Target, nickel superoxide dismutase: MFLWFQHFGFFMKTPIVAEAHCDAPCGVYDPASARIAAEAVQSMTKKMLAMSCPDTSDSAAMAAYMNTMSRYALVKEEEAQKCKDELLVLWTDFFKPQHLESIPDLHDTFWHAAKLCSACKVEVSAGHAQELMDACEAIHQMFWSAKGRDVPWTRAS

Starting minibinder, 65 residues: QRRYELPPDVADVFREVVAEEGLDEEATKQRAVDVYLHHDRRHRRRGRAASLLLFRELFRNHLQQ

This is the structural model for those sequences.
Amino acid sequence: MFLWFQHFGFFMKTPIVAEAHCDAPCGVYDPASARIAAEAVQSMTKKMLAMSCPDTSDSAAMAAYMNTMSRYALVKEEEAQKCKDELLVLWTDFFKPQHLESIPDLHDTFWHAAKLCSACKVEVSAGHAQELMDACEAIHQMFWSAKGRDVPWTRAS
Amino acid sequence: QRRYELPPDVADVFREVVAEEGLDEEATKQRAVDVYLHHDRRHRRRGRAASLLLFRELFRNHLQQ
Repeated sequence: MFLWFQHFGFFMKTPIVAEAHCDAPCGVYDPASARIAAEAVQSMTKKMLAMSCPDTSDSAAMAAYMNTMSRYALVKEEEAQKCKDELLVLWTDFFKPQHLESIPDLHDTFWHAAKLCSACKVEVSAGHAQELMDACEAIHQMFWSAKGRDVPWTRAS
Repeated sequence: QRRYELPPDVADVFREVVAEEGLDEEATKQRAVDVYLHHDRRHRRRGRAASLLLFRELFRNHLQQ
């Protein structure tokens, strides 16, 4: 099979195939998924705050403005929930009671982060969106410290 | 036991990371599939470019697990 590709100058790459044996959120925990969602919350919050309301007598411009604002709010809502879901998985499934010895603020940090996710849904707050990012950074440090690795905190945006 | 093939664009990211890290594709592909499938639900409904960047980061973070 693969000799045929080489012989005829085909540029098709060999498929990457392996076993599908992990159906549940186990064994590959990572706070990056929560960070990505929190970055989207912050991005949508900034976009909503940067919009300028058009002349209210221009009904077509108002409809477009309201539609765009609604689309940003929908993404913000969804990403805030995804962030919360990812944080809860780390909190309840990855972290164990013995981690409290080295991370005395573990529960307070996660509880506060979950509350910030909720606040970011109902509000358009640059302050709370940044606090959520700060909480995700703290959780990133806790997670990788617990794993015994030095994975740097980086933002996609 | 079910076999899974990475989507072509995810496979390209896998090949890039493997080359950059000097790893063997055959020895590493199971890890890439595990990482991708574990996080696949979290990538649906995201933009595809963002999903690829996340996969790249997750795969790099877990090369030695």

The site comprised the target's K13–D23 stretch, including a short strand at V17–E19, the V28–D30 loop, helical residues such as R35, I36 and E86, and a patch around W144–V151. The binder laid its own strand alongside the target's and reached the rest mainly with its second and third helices. All structures and binding effects here were computed, and none was measured. Residues belong to the binder unless marked as the target's.

Candidate 1 combined Q1R, K29W, Q30H and V33L. Q1 grazed target E19, K29 and Q30 hydrogen-bonded to the backbone of target V17 and E19 respectively, and V33 rested on target A18. The calculation disfavored it. No reliable pose emerged, perhaps because bulkier side chains crowded the target strand.

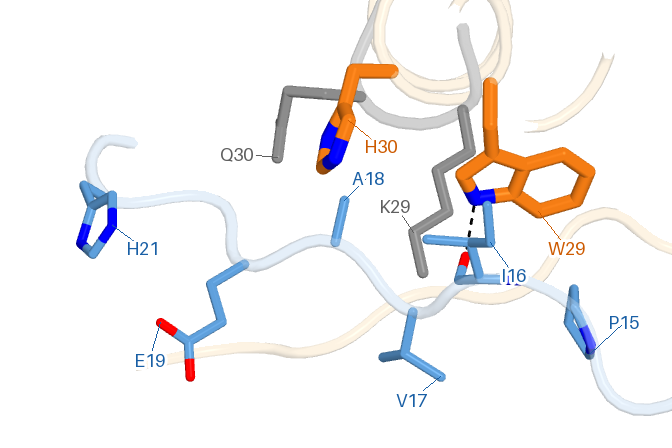
K29W and Q30H near target V17, A18 and E19, with old side chains gray, new ones orange and target residues blue. Only one of the repeated predictions is pictured each time, with dashes for its possible hydrogen bonds; the text counts only contacts that most of the models share.

Candidate 2 carried Y4D, R15D, E25G and N61I. Y4 paired with target A18 through the backbone, R15 bonded to the backbone of target T14, E25 brushed target I16, and N61 hydrogen-bonded to target D30. It was predicted to be strongly deleterious. Its placement was uncertain, but isoleucine cannot replace asparagine's side-chain bond, and glycine may have weakened the second helix.

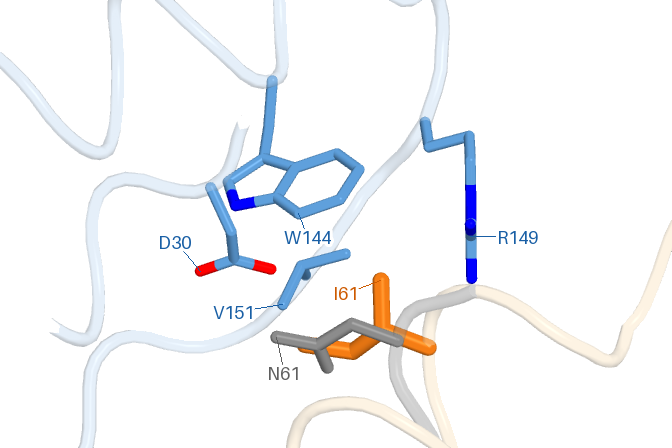
N61I among target D30, W144, R149 and V151.

Candidate 3 introduced H39M, L58I, N61H and Q64P. H39 bonded to the backbone of target V28, L58 and N61 met target D30, and Q64 skimmed target R149. The calculation favored it, and it became the incumbent with all four mutations. M39 lost steady contact and P64 stayed marginal, while I58 added target A32. H61 kept the bond to target D30, lay against target W144 and V151 and, like L63, formed a backbone bond to target R149. A ring that can both hydrogen-bond and cover nonpolar surface plausibly suited this patch, though no mutation was tested alone.

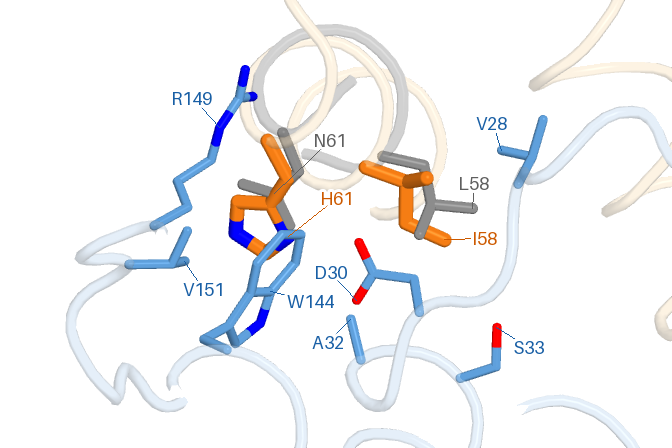
N61H and L58I with target D30, A32, W144, R149 and V151.

Candidate 4 made H38M, H61V and H62Y. H38 bonded to the backbone of target V28, and the other two histidines to target D30. By the model, it was much less likely to bind. The replacements kept nonpolar contacts but lost those hydrogen bonds, probably leaving the target's aspartate covered without polar partners.

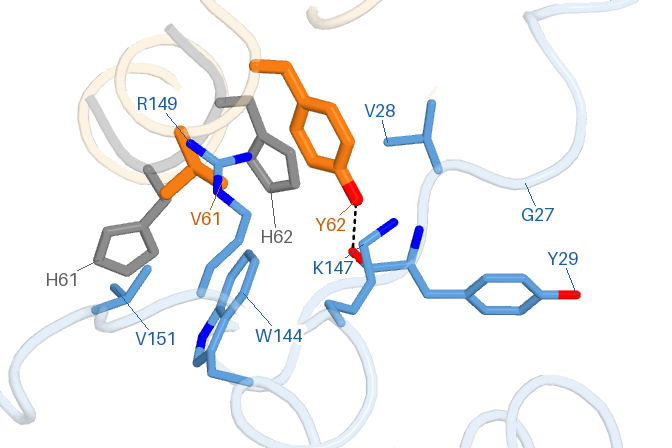
H62Y and H61V near target V28, Y29, W144 and V151.

Candidate 5 tried R41K, R42K and R45Q. R41 bonded to the backbone of target H21, R42 formed a salt bridge with target E86 and touched target V89, and R45 grazed target K82. It was disfavored by the calculation. Q45 gained a bond to target K82, but K41 disengaged and K42 kept only the bridge. Lysine may have been a poor substitute for arginine's broad, flat tip.

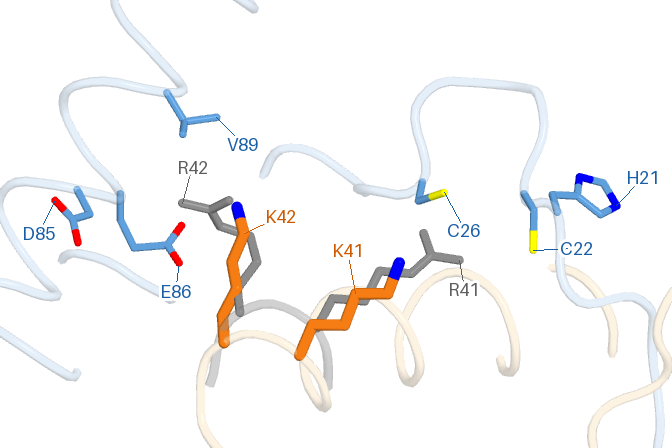
R42K and R41K near target H21, E86 and V89.

Candidate 6 brought E5F, A11P, V33M and P64L. E5 lay against target P15 and V17, A11 against target I16 and V33 against target A18, with P64 just reaching target R149. The predicted effect was strongly deleterious. The model could not place it reliably; proline may have disturbed the first helix.

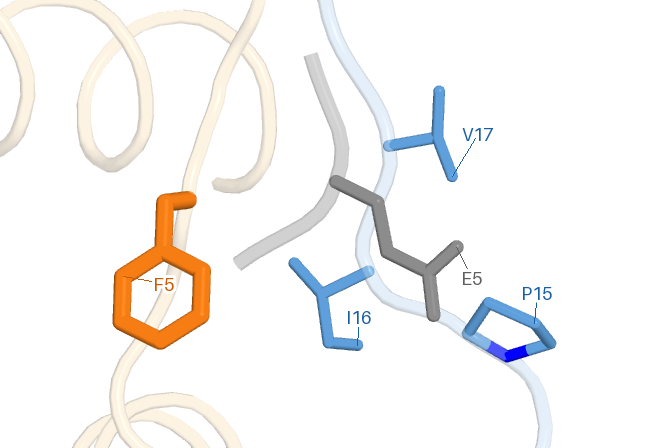
E5F near target P15, I16 and V17, with the variant laid onto the earlier design's pose.

Candidate 7 held R2T, R31Y, H38N and E57D. R2 paired with the backbone of target A20, R31 had no steady partner, H38 held target V28, and E57 bridged to target R35. The model rated it less likely to bind. T2 and D57 preserved their bonds, but N38 switched to the backbone of target C26, and V35 also left target V28. Reduced cover of that valine may have contributed.

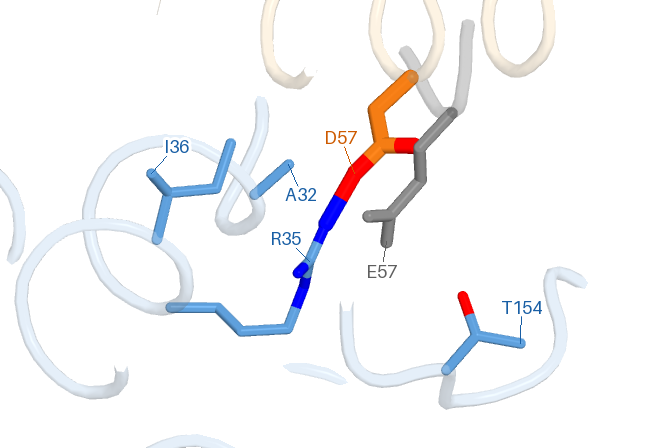
E57D beside target A32, R35 and I36.

Candidate 8 combined R2D, A11W and V35L, at residues that met target A20, I16 and V28 respectively. The calculation strongly disfavored it. The pose shifted: L35 still reached target V28, but D2 and W11 had no steady contact, and R3 and Y4 left the target strand. Losing the strand pairing was the likely cost, though its trigger was unclear.

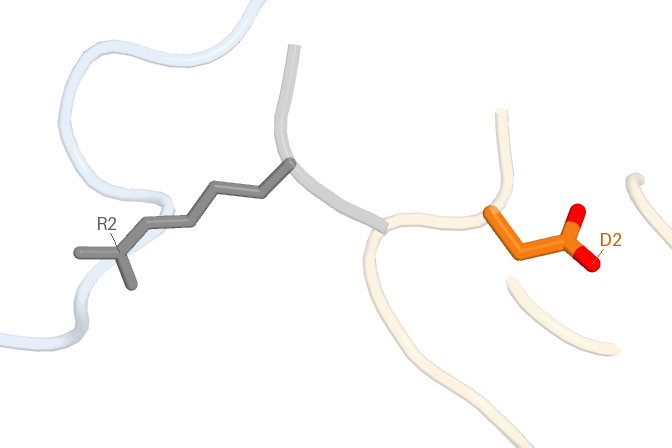
R2D, with the old binder laid onto the new pose and no target residue close enough to draw.

Candidate 9 made Q1N, R2K, V33K and P64D. Q1 and P64 were peripheral, R2 paired with target A20, and V33 sat on target A18. It was predicted to be deleterious. K2 kept the pairing, and N1 and K33 gained bonds to target E19, but R3 left target A18 and L37 left target A20. Lysine may have fitted this small nonpolar surface poorly.

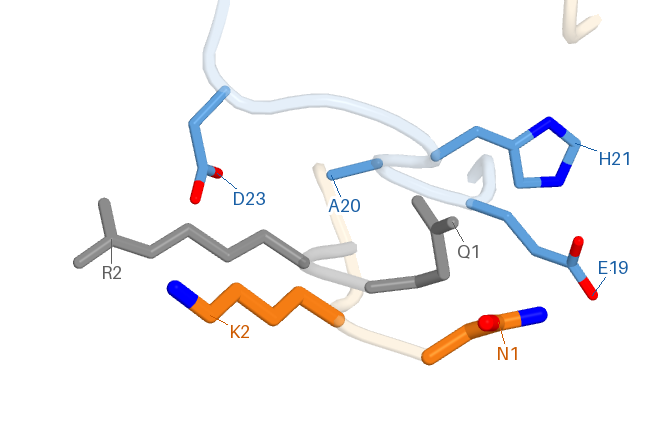
R2K and Q1N near target E19, A20 and H21.

Candidate 10 carried Q1G, A11Y and R46Y. Q1 brushed target E19, A11 touched target I16, and R46 bridged to target E79. Binding was less likely, by the model. Y11 added target T14 and P15, and Y46 traded the bridge for target I36, while R3 slipped off target A18. The larger rings may have displaced existing contacts.

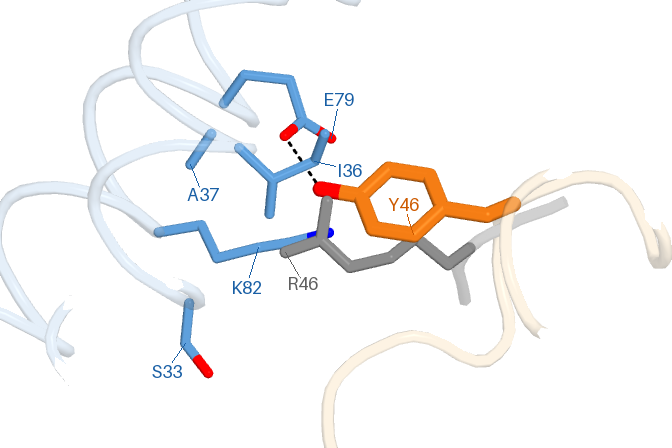
R46Y near target I36, E79 and K82.

Candidate 11 introduced R3M, R15F, H38E and I58A. R3 lay along the target strand, R15 and H38 bonded to the backbone of target T14 and V28 respectively, and I58 covered target D30 and A32. The calculation disfavored it. M3 added target E19, but F15 and E38 lacked those bonds, and A58 was probably too small to fill isoleucine's space.

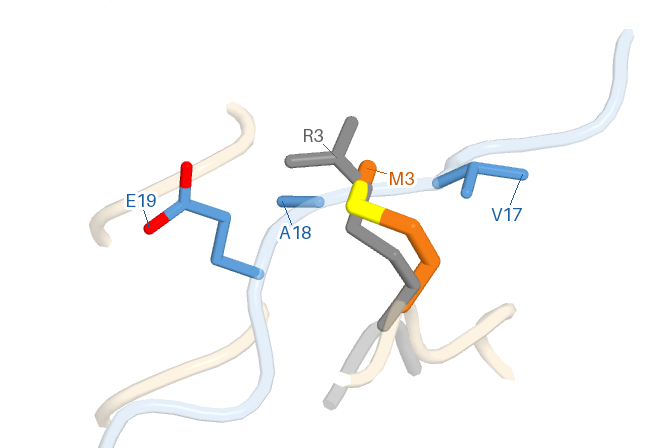
R3M along target V17, A18 and E19.

Candidate 12 tried R2K, H38Q and A50P. R2 paired with target A20, H38 bonded to and rested on target V28, and A50 had no steady contact. It was predicted to be neutral, so the incumbent stayed. K2 kept the pairing, P50 remained free, and Q38 touched target V28 without the bond. R46 lost target E79 while R41 gained a bridge to target D23, suggesting that these polar links were replaceable.

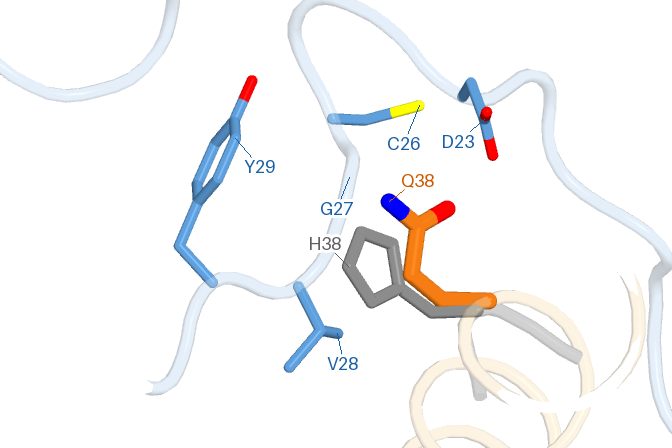
H38Q beside target C26, G27 and V28.

Candidate 13 held Q30L, L54P and E57D. Q30 bonded to the backbone of target E19, L54 covered target A32 and I36, and E57 bridged to target R35. By the model, it was far less likely to bind. D57 kept the bridge, but L30 could not make glutamine's bond. P54 still touched target I36, yet may have distorted the third helix.

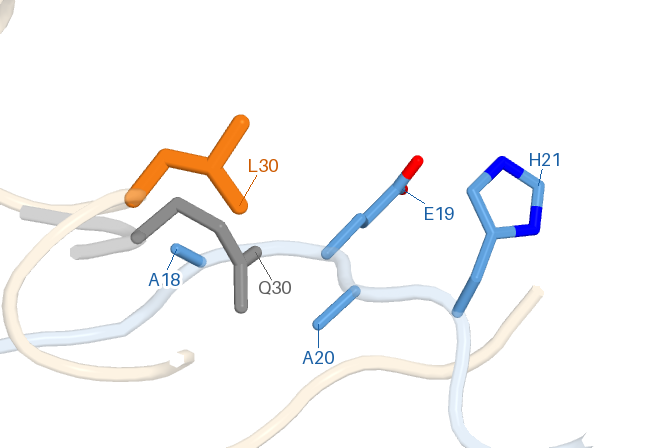
Q30L near target A18, E19 and A20.

Candidate 14 brought E25Q, R46A, A50L and L63K. E25 touched target I16, R46 bridged to target E79, A50 was free, and L63 made a backbone bond to target R149. The predicted effect was deleterious. Q25 kept its contact and L50 reached target I36, but A46 and K63 had no steady partners. Lysine's charge near the target's arginine may have loosened the tail.

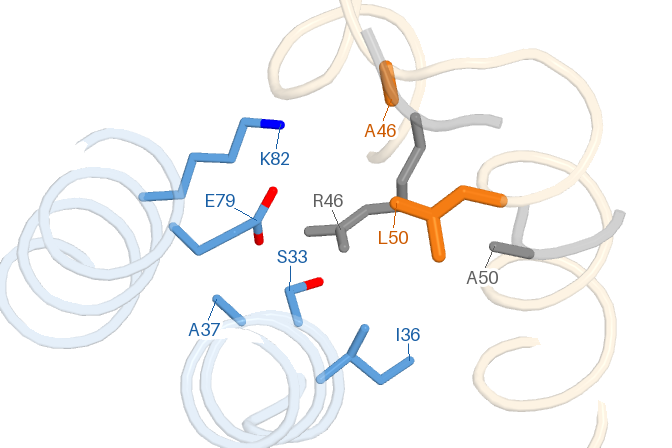
R46A and A50L near target I36, E79 and K82.

Candidate 15 made L6I, R46K and E57D. L6 paired with and rested on target I16, while R46 and E57 bridged to target E79 and R35 respectively. It was strongly disfavored by the calculation. All those interactions survived, although V35 left target V28 and L37 left target A20. The contacts did not explain so large a drop.

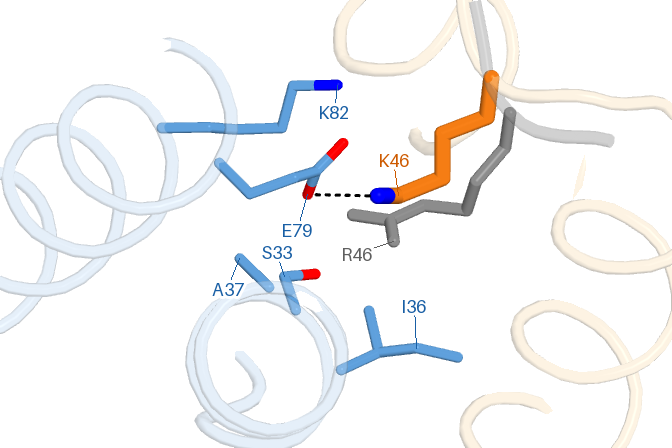
R46K near target I36, E79 and K82.

Candidate 16 combined D34R, L54Q and E57Q. D34 skimmed target H21 and V28, L54 covered target A32 and I36, and E57 bridged to target R35. The model found it less likely to bind. R34 bonded to the backbone of target C26, Q54 kept only target I36, and Q57 made a hydrogen bond in place of the bridge. Lost charge pairing and a polar group on nonpolar surface were plausible costs.

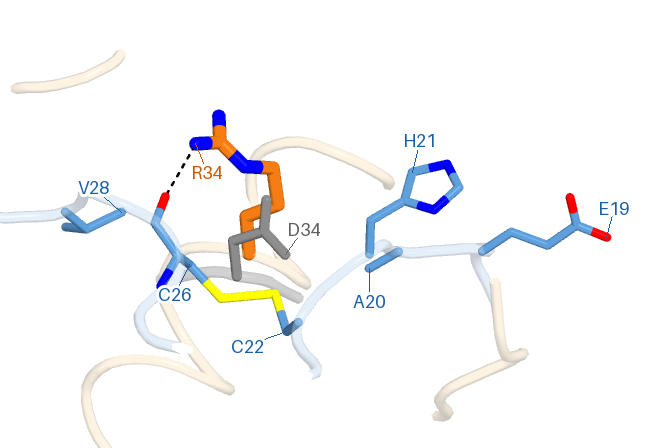
D34R near target H21, C26 and V28.

Candidate 17 carried F14W, R41H, R42K and E57L. F14 rested on target I16, R41 bonded to target H21, and R42 and E57 bridged to target E86 and R35 respectively. It was predicted to be highly deleterious. No dependable pose was found; leucine cannot pair with arginine's charge, and tryptophan may have crowded target I16.

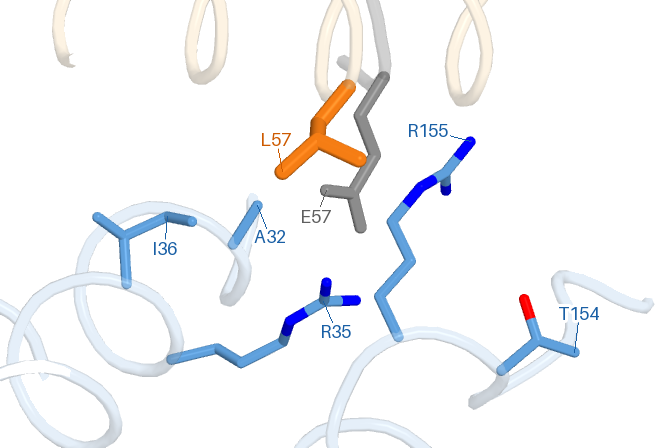
E57L near target A32, R35 and I36.

Candidate 18 introduced Y4M, H43K and L54W. Y4 paired with target A18, H43 bonded to target S33 and touched target E86, and L54 covered target A32 and I36. It was predicted to be beneficial and became the incumbent. M4 kept the backbone pairing, K43 lost steady contact, and H38 picked up target S33. W54 touched only target I36, which its broad ring may have covered well, but the contacts did not clearly explain the gain.

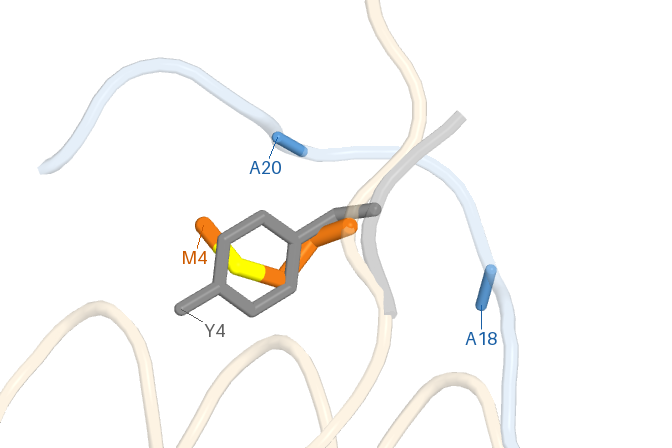
Y4M beside target A18 and A20.

The best design, strongly favored over the start by the calculation and with a confidently predicted interface, carried Y4M, H39M, H43K, L54W, L58I, N61H and Q64P: QRRMELPPDVADVFREVVAEEGLDEEATKQRAVDVYLHMDRRKRRRGRAASLLWFREIFRHHLPQ

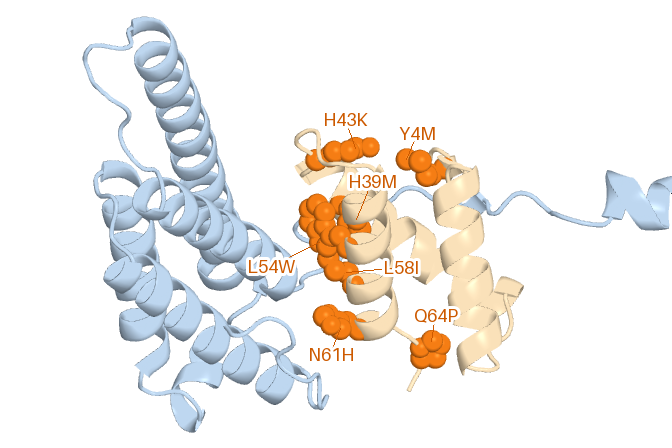
The whole final complex, target pale blue and binder pale orange, with side chains that differ from the start as orange spheres.

The predictions favored backbone pairing from binder positions 2, 4 and 6 to target A20, A18 and I16, with some side-chain freedom at 2 and 4. F14 and V33 supplied nonpolar cover there, and R15, K29 and Q30 bonded to the target backbone. Target D30 appeared to want hydrogen-bonding partners such as H61 and H62, and target A32 and I36 substantial hydrophobic side chains such as I58 and W54. The preferred designs kept E57 against target R35, R42 against target E86, and histidine at 38 on target V28, where glutamine also seemed tolerated.

Because mutations always came in groups, the cautions are inferences. The predictions argued against crowding the target strand, stripping polar partners from target D30, placing proline at 11 or 54, and shortening or neutralizing E57.